Sequence changes in a minibinder against a Burkholderiales DUF6265 domain-containing protein

Target sequence: MKAIATLLPLLLAVTSATAQADPFAPVAWMAGCWAQQNREAGSVEQWMAPAGGLMLGMSRTLKNGRVIEFEFMQIRAEPDGQLSYVAQPQGRPPTVFKLLRRGENEAVFENAAHDFPQRVIYRLAAPDQLAARIEGERKGQPRGIDFAMRRVPCP

Starting binder, 64 residues: VFAFLMRSDPSPLDKMDKVFDVLDDKGVTDEEEKSRVEKDFLDFLLINGGDDAAFDKFLAALKQ

Predicted structure:
């Protein structure tokens, strides 16, 4: 009597899990604490890491020991997965800028109906260098204002 | 970053246009100098609001 043992090969299905696109990948590098360059110490911008479809941000500018400006900001994931930058300078009613384009270390948000700026831009120029810019077209001319910031420890 | 809300008062944008025009007329190309002037103008707006006489002094000093 010959017993034929049939060895069934176990096929290990190696599923390549494709990483789901993180809607915050274009901006997650903004998280942390940033000192405004060429400003009085205590002039800062801060961003929380993304959680629950939201990044909260805030900034404060000091001059002569006084607050001259503050801003609340949000970056939201919209239902369609697009990002919005929500600006409330001085706690004023929000202005919304939609993600227009992204690079590995750059995010450009636009509100074409805004008088100025029409674009808010963040770029990570180096691991500790955040280059922000507000820009738009004025009387047919491109205009912009730059805000250079350096990474600092969060309090 | 500071994103202006200009819908109810066009005066800050008109002042900004004048500041940029002065930089263009002087041929300012140094990025550090441009950044300093931009910072000083934002500080002017935040401190002085819509004071046109104070802006005329600011602008006159910039033209020197």
């Amino acid at each position: 009597m010959k017993a034929i043992a049939t060895l069934l090969p176990l096929l290990l299905a190696v599923t390549s899990a494709t990483a789901q696109a993180d809607p915050f990948a274009p901006v997650a590098w903004m998280a942390g604490c940033w000192a405004q360059q060429n400003r009085e110490a205590g002039s800062v911008e801060q961003w929380m890491a993304p959680a629950g479809g939201l990044m909260l941000g805030m900034s404060r500018t000091l001059k002569n020991g006084r607050v001259i400006e503050f801003e609340f900001m949000q970056i939201r994931a919209e239902p369609d997965g697009q990002l919005s930058y929500v600006a409330q300078p001085q706690g004023r009613p929000p202005t919304v800028f939609k993600l227009l384009r992204r690079g590995e270390n750059e995010a450009v948000f636009e509100n074409a109906a805004h008088d100025f700026p029409q674009r808010v831009i963040y770029r990570l120029a180096a691991p500790d260098q955040l280059a922000a810019r507000i820009e738009g077209e004025r009387k047919g001319q491109p205009r912009g204002i730059d805000f250079a910031m350096r990474r600092v420890p969060c309090p | 970053v500071f994103a202006f809300l200009m819908r109810s008062d066009p005066s800050p944008l008109d002042k900004m246009d004048k500041v940029f025009d002065v930089l263009d007329d002087k041929g300012v190309t140094d990025e550090e100098e441009k950044s300093r002037v931009e910072k000083d103008f934002l500080d002017f707006l935040l401190i002085n609001g819509g004071d046109d006489a104070a802006f005329d002094k600011f602008l006159a000093a910039l033209k020197q």

The site lies mostly on the target's strands, where nonpolar residues such as Phe97, Val120, Ile134 and Phe147 accompany the acidic Glu71. The binder lays its N-terminal loop across this surface. Its first helix meets target Asp115, Phe116, Arg138 and Arg143, and its second meets target Arg39, Lys63, Ile68 and Ile145 to Phe147.

All structures and outcomes here are computed predictions, and none is measured in a laboratory. Each mutant is built on and compared with the reference, the best design up to that point. Changes always refer to binder residues.

1. Ala3 to Leu in the N-terminal loop, with Lys39 to Gln in the second helix, makes predicted binding stronger. Alanine touches target Phe97 and Pro117, whereas leucine also reaches Ala87, Val120 and Ile134 and forms a backbone hydrogen bond to Glu71. Gln39 stays against target Arg39 without lysine's like charge. Fuller packing or reduced repulsion could explain the gain, and both changes enter the reference.

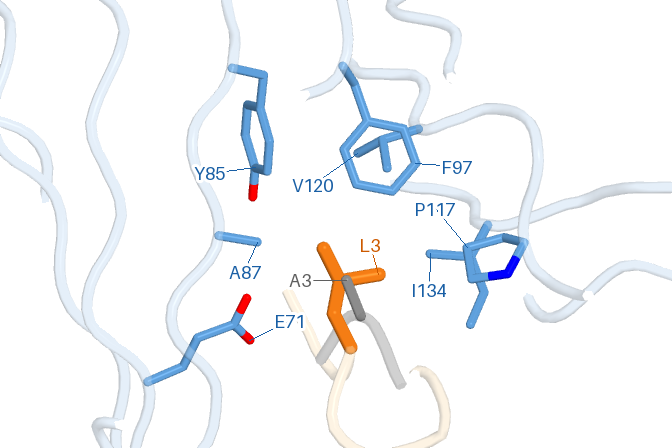
Ala3 to Leu, with the old side chain gray, the new one orange, and target residues including Glu71, Phe97 and Ile134 blue. Here and below, any dashes link polar atoms that lie close in one sampled model; the text follows the consensus of the predictions, so the two can differ.

2. The mutant combining Phe2 to Tyr, Leu3 to Ile and Asp24 to Pro scores below the reference. Tyr2 loses target Thr61 and Phe147, and Ile3, branched closer to the backbone, no longer reaches target Val120 or Ile134. Proline removes a salt bridge to target Arg143 and may also disturb the first helix.

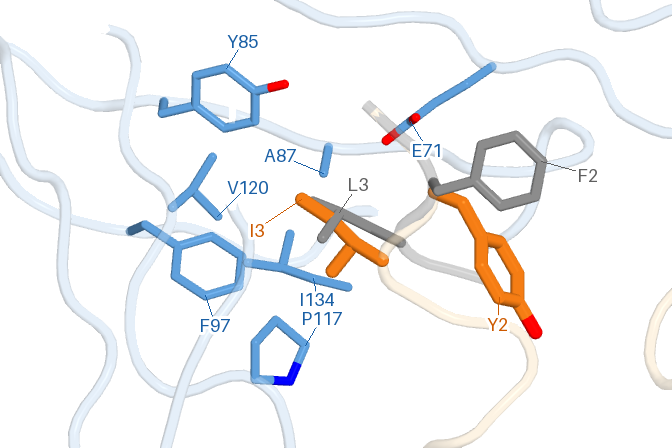
Leu3 to Ile and Phe2 to Tyr, with target Glu71, Val120 and Ile134.

3. Four loop changes, Phe2 to Asn, Leu3 to Asn, Met6 to Ala and Arg7 to Phe, are together predicted to be harmful. Asn2 loses the backbone hydrogen bond to target Glu71, while Asn3 keeps its own but none of leucine's packing. Ala6 gives up target Thr95, Phe97, His114 and Pro117, and Phe7 only grazes target Phe116. The combined loss of nonpolar contact is a plausible cause.

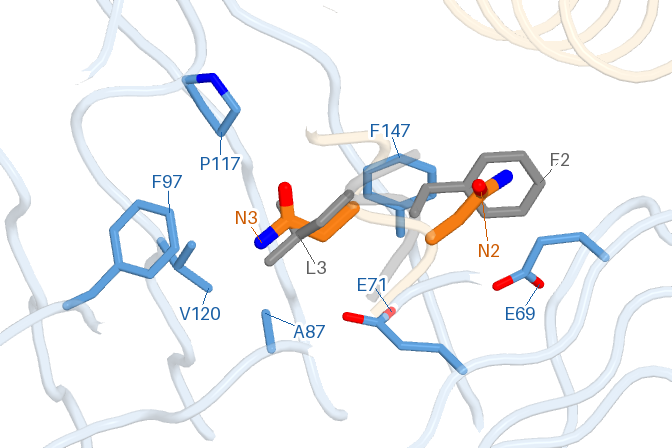
Leu3 to Asn and Phe2 to Asn, with target Glu69, Glu71 and Phe147.

4. With Leu3 to Gly, Leu13 to Trp, Asp17 to Tyr and Gln39 to Tyr, predicted binding is weaker. Gly3 has no side chain to pack, Trp13 loses target Arg138, and Tyr17 cannot keep the salt bridges to target Arg138 and Lys139. The tyrosines form hydrogen bonds to the target backbone at Glu137 and Asp146, apparently too little to compensate.

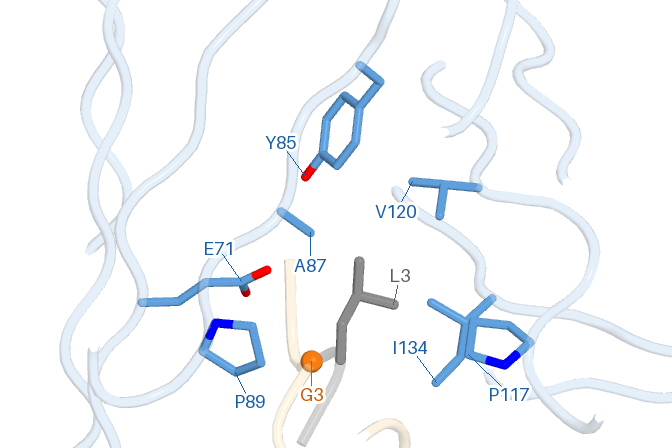
Leu3 to Gly, among target Glu71, Ala87, Pro117 and Val120.

5. The predicted effect of Phe2 to Asn, Leu3 to Asn and Leu13 to Tyr is strongly negative. In the reference, the two loop residues cover nonpolar parts of the target's strands, while Leu13 rests on target Asp115, Phe116 and Arg138. Disturbing both regions may be too costly, but the mutant cannot be placed reliably, so its contacts are unknown.

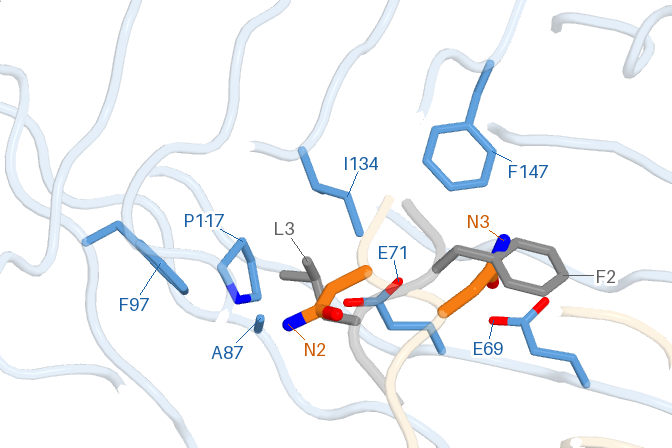
Leu3 to Asn and Phe2 to Asn, shown with target Glu71, Phe97 and Phe147.

6. A mutant with Leu13 to Phe and Asp21 to Glu, both in the first helix, is predicted to bind much worse. Phe13 trades target Asp115 for Arg143, and Glu21 lacks aspartate's salt bridge to that arginine. Farther away, binder Leu3 loses target Val120 and Ile134, which suggests that the helix changes alter how the loop sits.

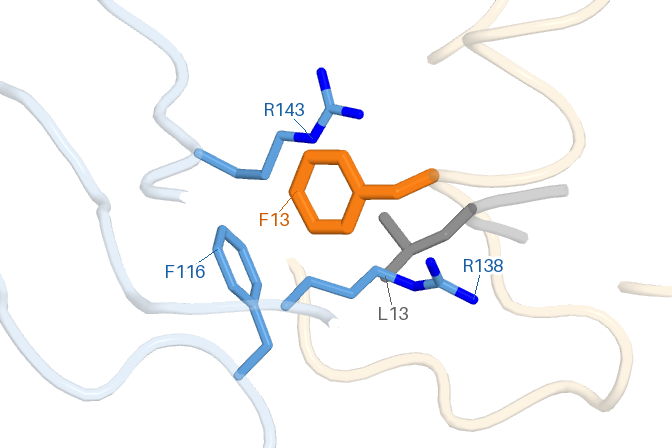
Leu13 to Phe near target Phe116, Arg138 and Arg143, with the old binder overlaid on the new pose.

7. Arg7 to Pro with Phe20 to Val scores far below the reference. Arg7 originally lies near the like-charged target Arg92, and Phe20 leans on target Arg143 and Ile145. Proline could constrain the loop and valine could leave a gap beside the helix, but no dependable model of the complex emerges to test either idea.

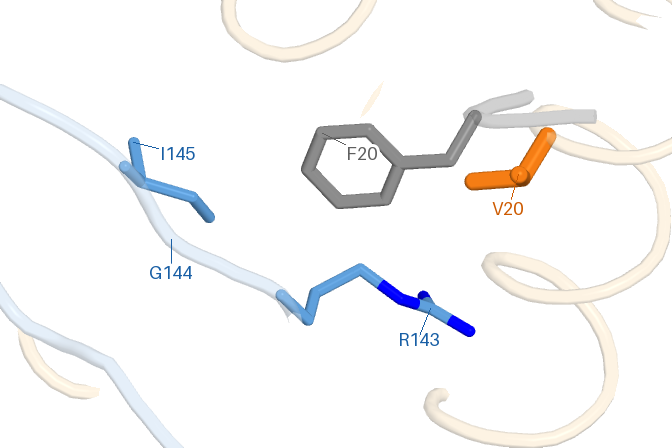
Phe20 to Val, with target Arg143, Gly144 and Ile145.

8. Phe2 to Trp and Leu13 to Lys have a negative predicted effect. Trp2 adds contact with target Arg39 but loses the backbone hydrogen bond to target Glu71, and binder Leu3 leaves target Phe97. Lys13 keeps leucine's partners, adding a salt bridge to target Asp115 and a hydrogen bond to the backbone of target Phe116. Extra polar contacts thus do not guarantee a gain.

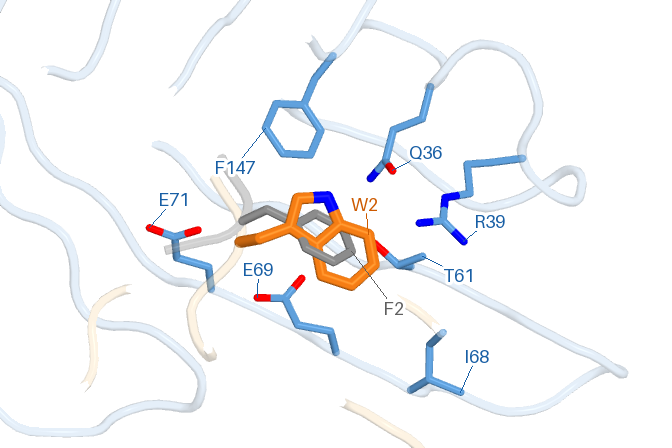
Phe2 to Trp, beside target Arg39, Thr61, Glu69 and Phe147.

9. Predicted binding is much weaker with Phe2 to Ile, Leu3 to Met, Asp14 to Asn and Leu42 to Phe. These alter the loop's packing, remove a charge paired with target Arg138, and enlarge a side chain lying against target Ile145 and Phe147. The mutant's position is too uncertain to show which matters.

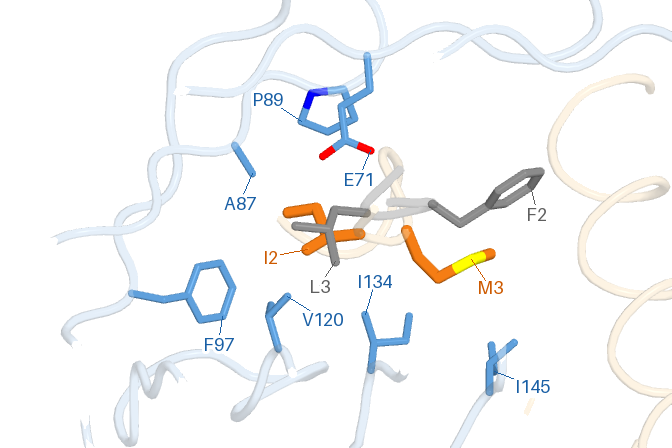
Phe2 to Ile and Leu3 to Met, with target Glu71, Phe97 and Val120.

10. Val1 to Pro, Asp21 to Glu and Glu38 to Met make predicted binding much stronger. Met38 keeps glutamate's contact with target Ile145, and its nonpolar side chain probably suits that partner better. Nearby, binder Ser35 and Gln39 gain hydrogen bonds to the backbone of target Asp146. Pro1 loses valine's backbone hydrogen bonds, and Glu21 only brushes target Arg143. The new contacts therefore point to the second helix, although no change is isolated. All three are carried forward.

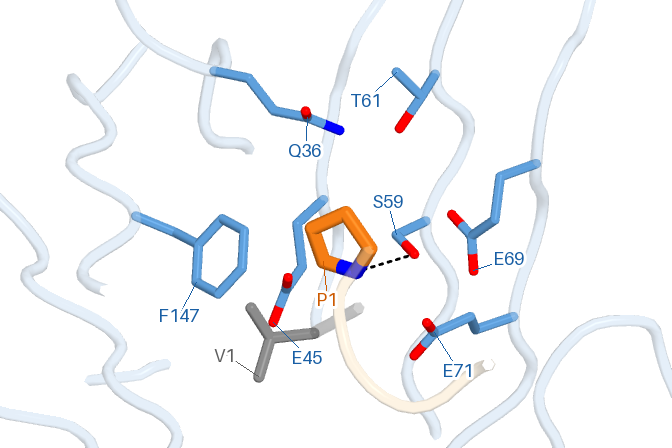
Val1 to Pro, near target Glu45, Glu71 and Phe147.

11. Leu13 to Val, Glu21 to Thr and Asp24 to Gln are predicted to be very harmful in combination. The shorter Val13 loses target Asp115, and neutral Gln24 forfeits the salt bridge to target Arg143, with which position 21 remains in only marginal contact. Binder Asp17 also exchanges its bridge to target Lys139 for one to Arg143.

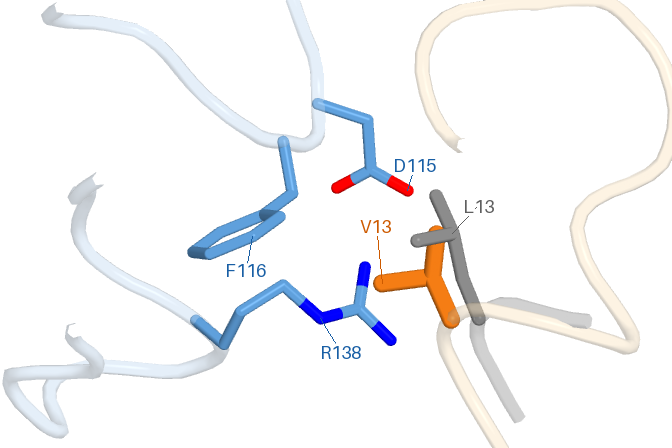
Leu13 to Val, with target Asp115, Phe116 and Arg138.

12. Phe2 to Asn and Leu3 to Asn, now without other changes, are predicted to be harmless, scoring about level with the reference. Asn2 lies against target Glu69 and Phe147. Asn3 sheds most of leucine's nonpolar contacts but adds a side-chain hydrogen bond to target Glu71, which may compensate. Mutants 3 and 5 carry this pair with other changes and on an earlier reference, so its effect may depend on context. The pair is not adopted.

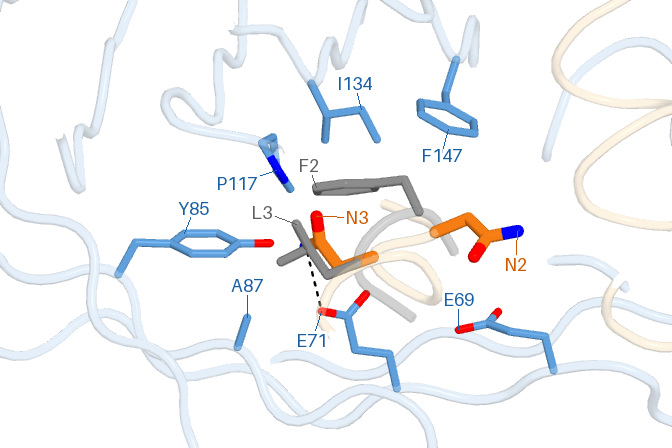
Leu3 to Asn and Phe2 to Asn, among target Glu69, Glu71, Tyr85 and Phe147.

13. The mutant carrying Leu3 to Val, Phe20 to Thr and Asp24 to Glu is predicted to bind far worse. Val3 falls short of target Val120 and Ile134 and, unlike asparagine, loses hydrogen bonding to Glu71. Target Arg143 is left with faint contact from binder Thr20 and no bridge from Glu24, suggesting that charge alone is insufficient at position 24.

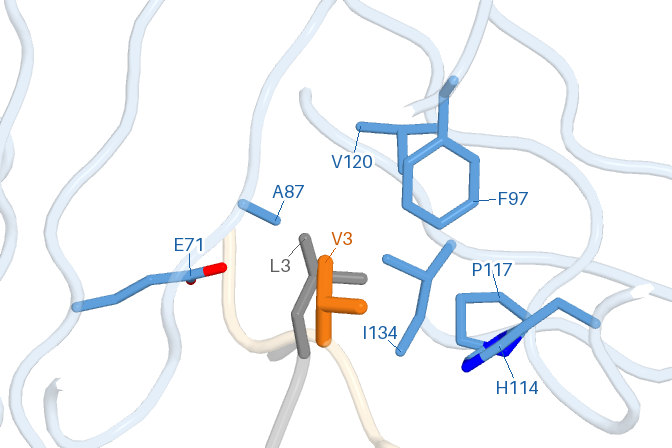
Leu3 to Val, with target Ala87, Phe97, Pro117 and Val120.

14. Leu3 to Ser, Met6 to Ala and Glu21 to Asp leave predicted binding essentially unchanged. Both loop positions lose their packing, but Ser3 hydrogen-bonds to target Glu71 and Ala6 forms a backbone-to-backbone hydrogen bond with target Phe116. Asp21 restores the salt bridge to target Arg143. Polar gains may balance nonpolar losses, and the reference is retained.

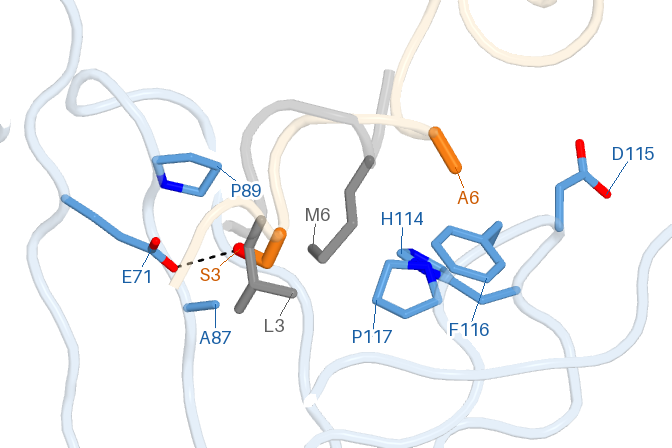
Leu3 to Ser and Met6 to Ala, with target Glu71, His114 and Phe116.

15. For Leu13 to Gln with Met16 to Tyr, the predicted effect is strongly negative. Both original side chains lie against target Phe116 and Arg138, whereas Gln13 touches only target Asp115 and Tyr16 finds no lasting partner. Binder Leu3 and Met6 lose contacts too, so this nonpolar face of the helix may help seat the loop.

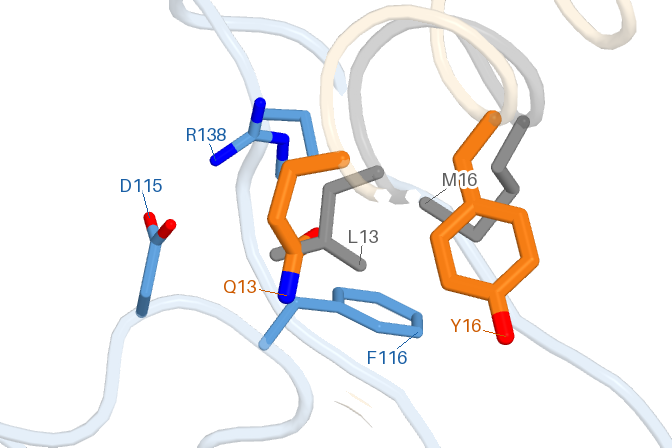
Leu13 to Gln and Met16 to Tyr, with target Asp115, Phe116 and Arg138.

16. The combination of Phe2 to Asn, Arg7 to Tyr, Asp9 to Thr and Leu46 to Ala scores above the reference. Tyr7 replaces a positive charge near target Arg92 with a ring that rests on that arginine and target Gln90, a plausible but unisolated source of the gain. Asn2 touches target Glu69 and Phe147, Ala46 keeps target Ile68 but loses Glu69, and position 9 has no persistent contact in either form. All four changes join the reference.

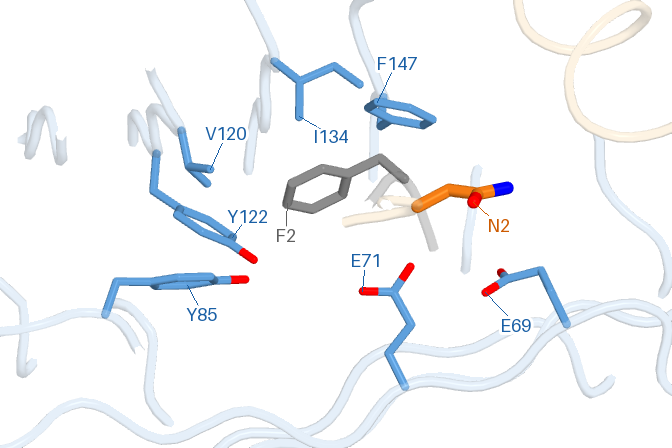
Phe2 to Asn, beside target Glu69, Glu71 and Phe147.

17. Asp14 to Glu with Val28 to Ile weakens predicted binding. The longer Glu14 keeps its charge, yet the salt bridge to target Arg138 dwindles to a glancing contact, and binder Met6 loses target Pro117. Loop position 28 has no stable target contact before or after, making the lost bridge the likelier explanation.

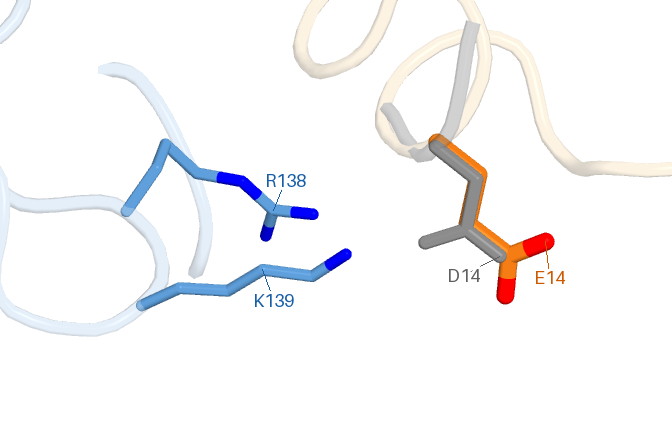
Asp14 to Glu, with target Arg138 and Lys139.

The best design overall is mutant 16, which is predicted to bind far better than the starting binder. It carries Val1 to Pro, Phe2 to Asn, Ala3 to Leu, Arg7 to Tyr, Asp9 to Thr, Asp21 to Glu, Glu38 to Met, Lys39 to Gln and Leu46 to Ala.

Final binder: PNLFLMYSTPSPLDKMDKVFEVLDDKGVTDEEEKSRVMQDFLDFLAINGGDDAAFDKFLAALKQ

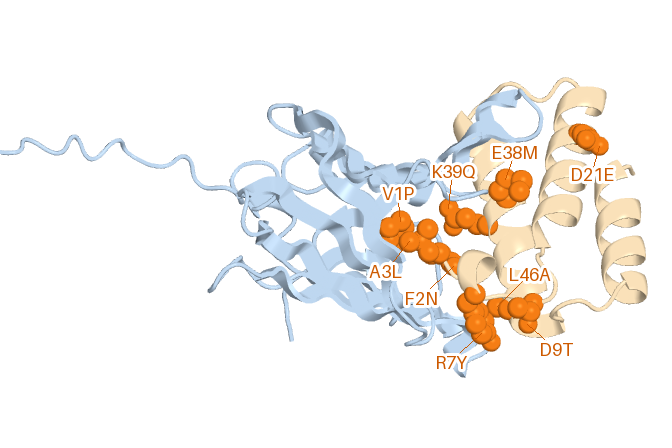
The final complex, with the target pale blue, the binder pale orange, and side chains that differ from the start as orange spheres.

Because every mutant combines changes, preferences at single positions are inferences. In the binder's loop, the predictions favor Leu3 against target Pro117, Val120 and Ile134, Met6 against target Phe97, and an uncharged aromatic residue at position 7 beside target Arg92. Asparagine or serine at position 3 can be tolerated when its side chain hydrogen-bonds to target Glu71, whereas mutants with glycine, valine or isoleucine there fare worse. Position 2 need not be aromatic.

On the second helix, the predictions favor nonpolar Met38 on target Ile145, with neutral polar Ser35 and Gln39 bonding to the backbone of target Asp146. On the first, they favor hydrophobic Leu13, Met16 and Phe20 against target Phe116, Arg138 and Arg143, together with aspartates at 14, 17 and 24 paired with the target's basic residues. They argue against replacing Leu13, shrinking Phe20, or neutralizing or lengthening those three aspartates, since every mutant that does so scores below its reference.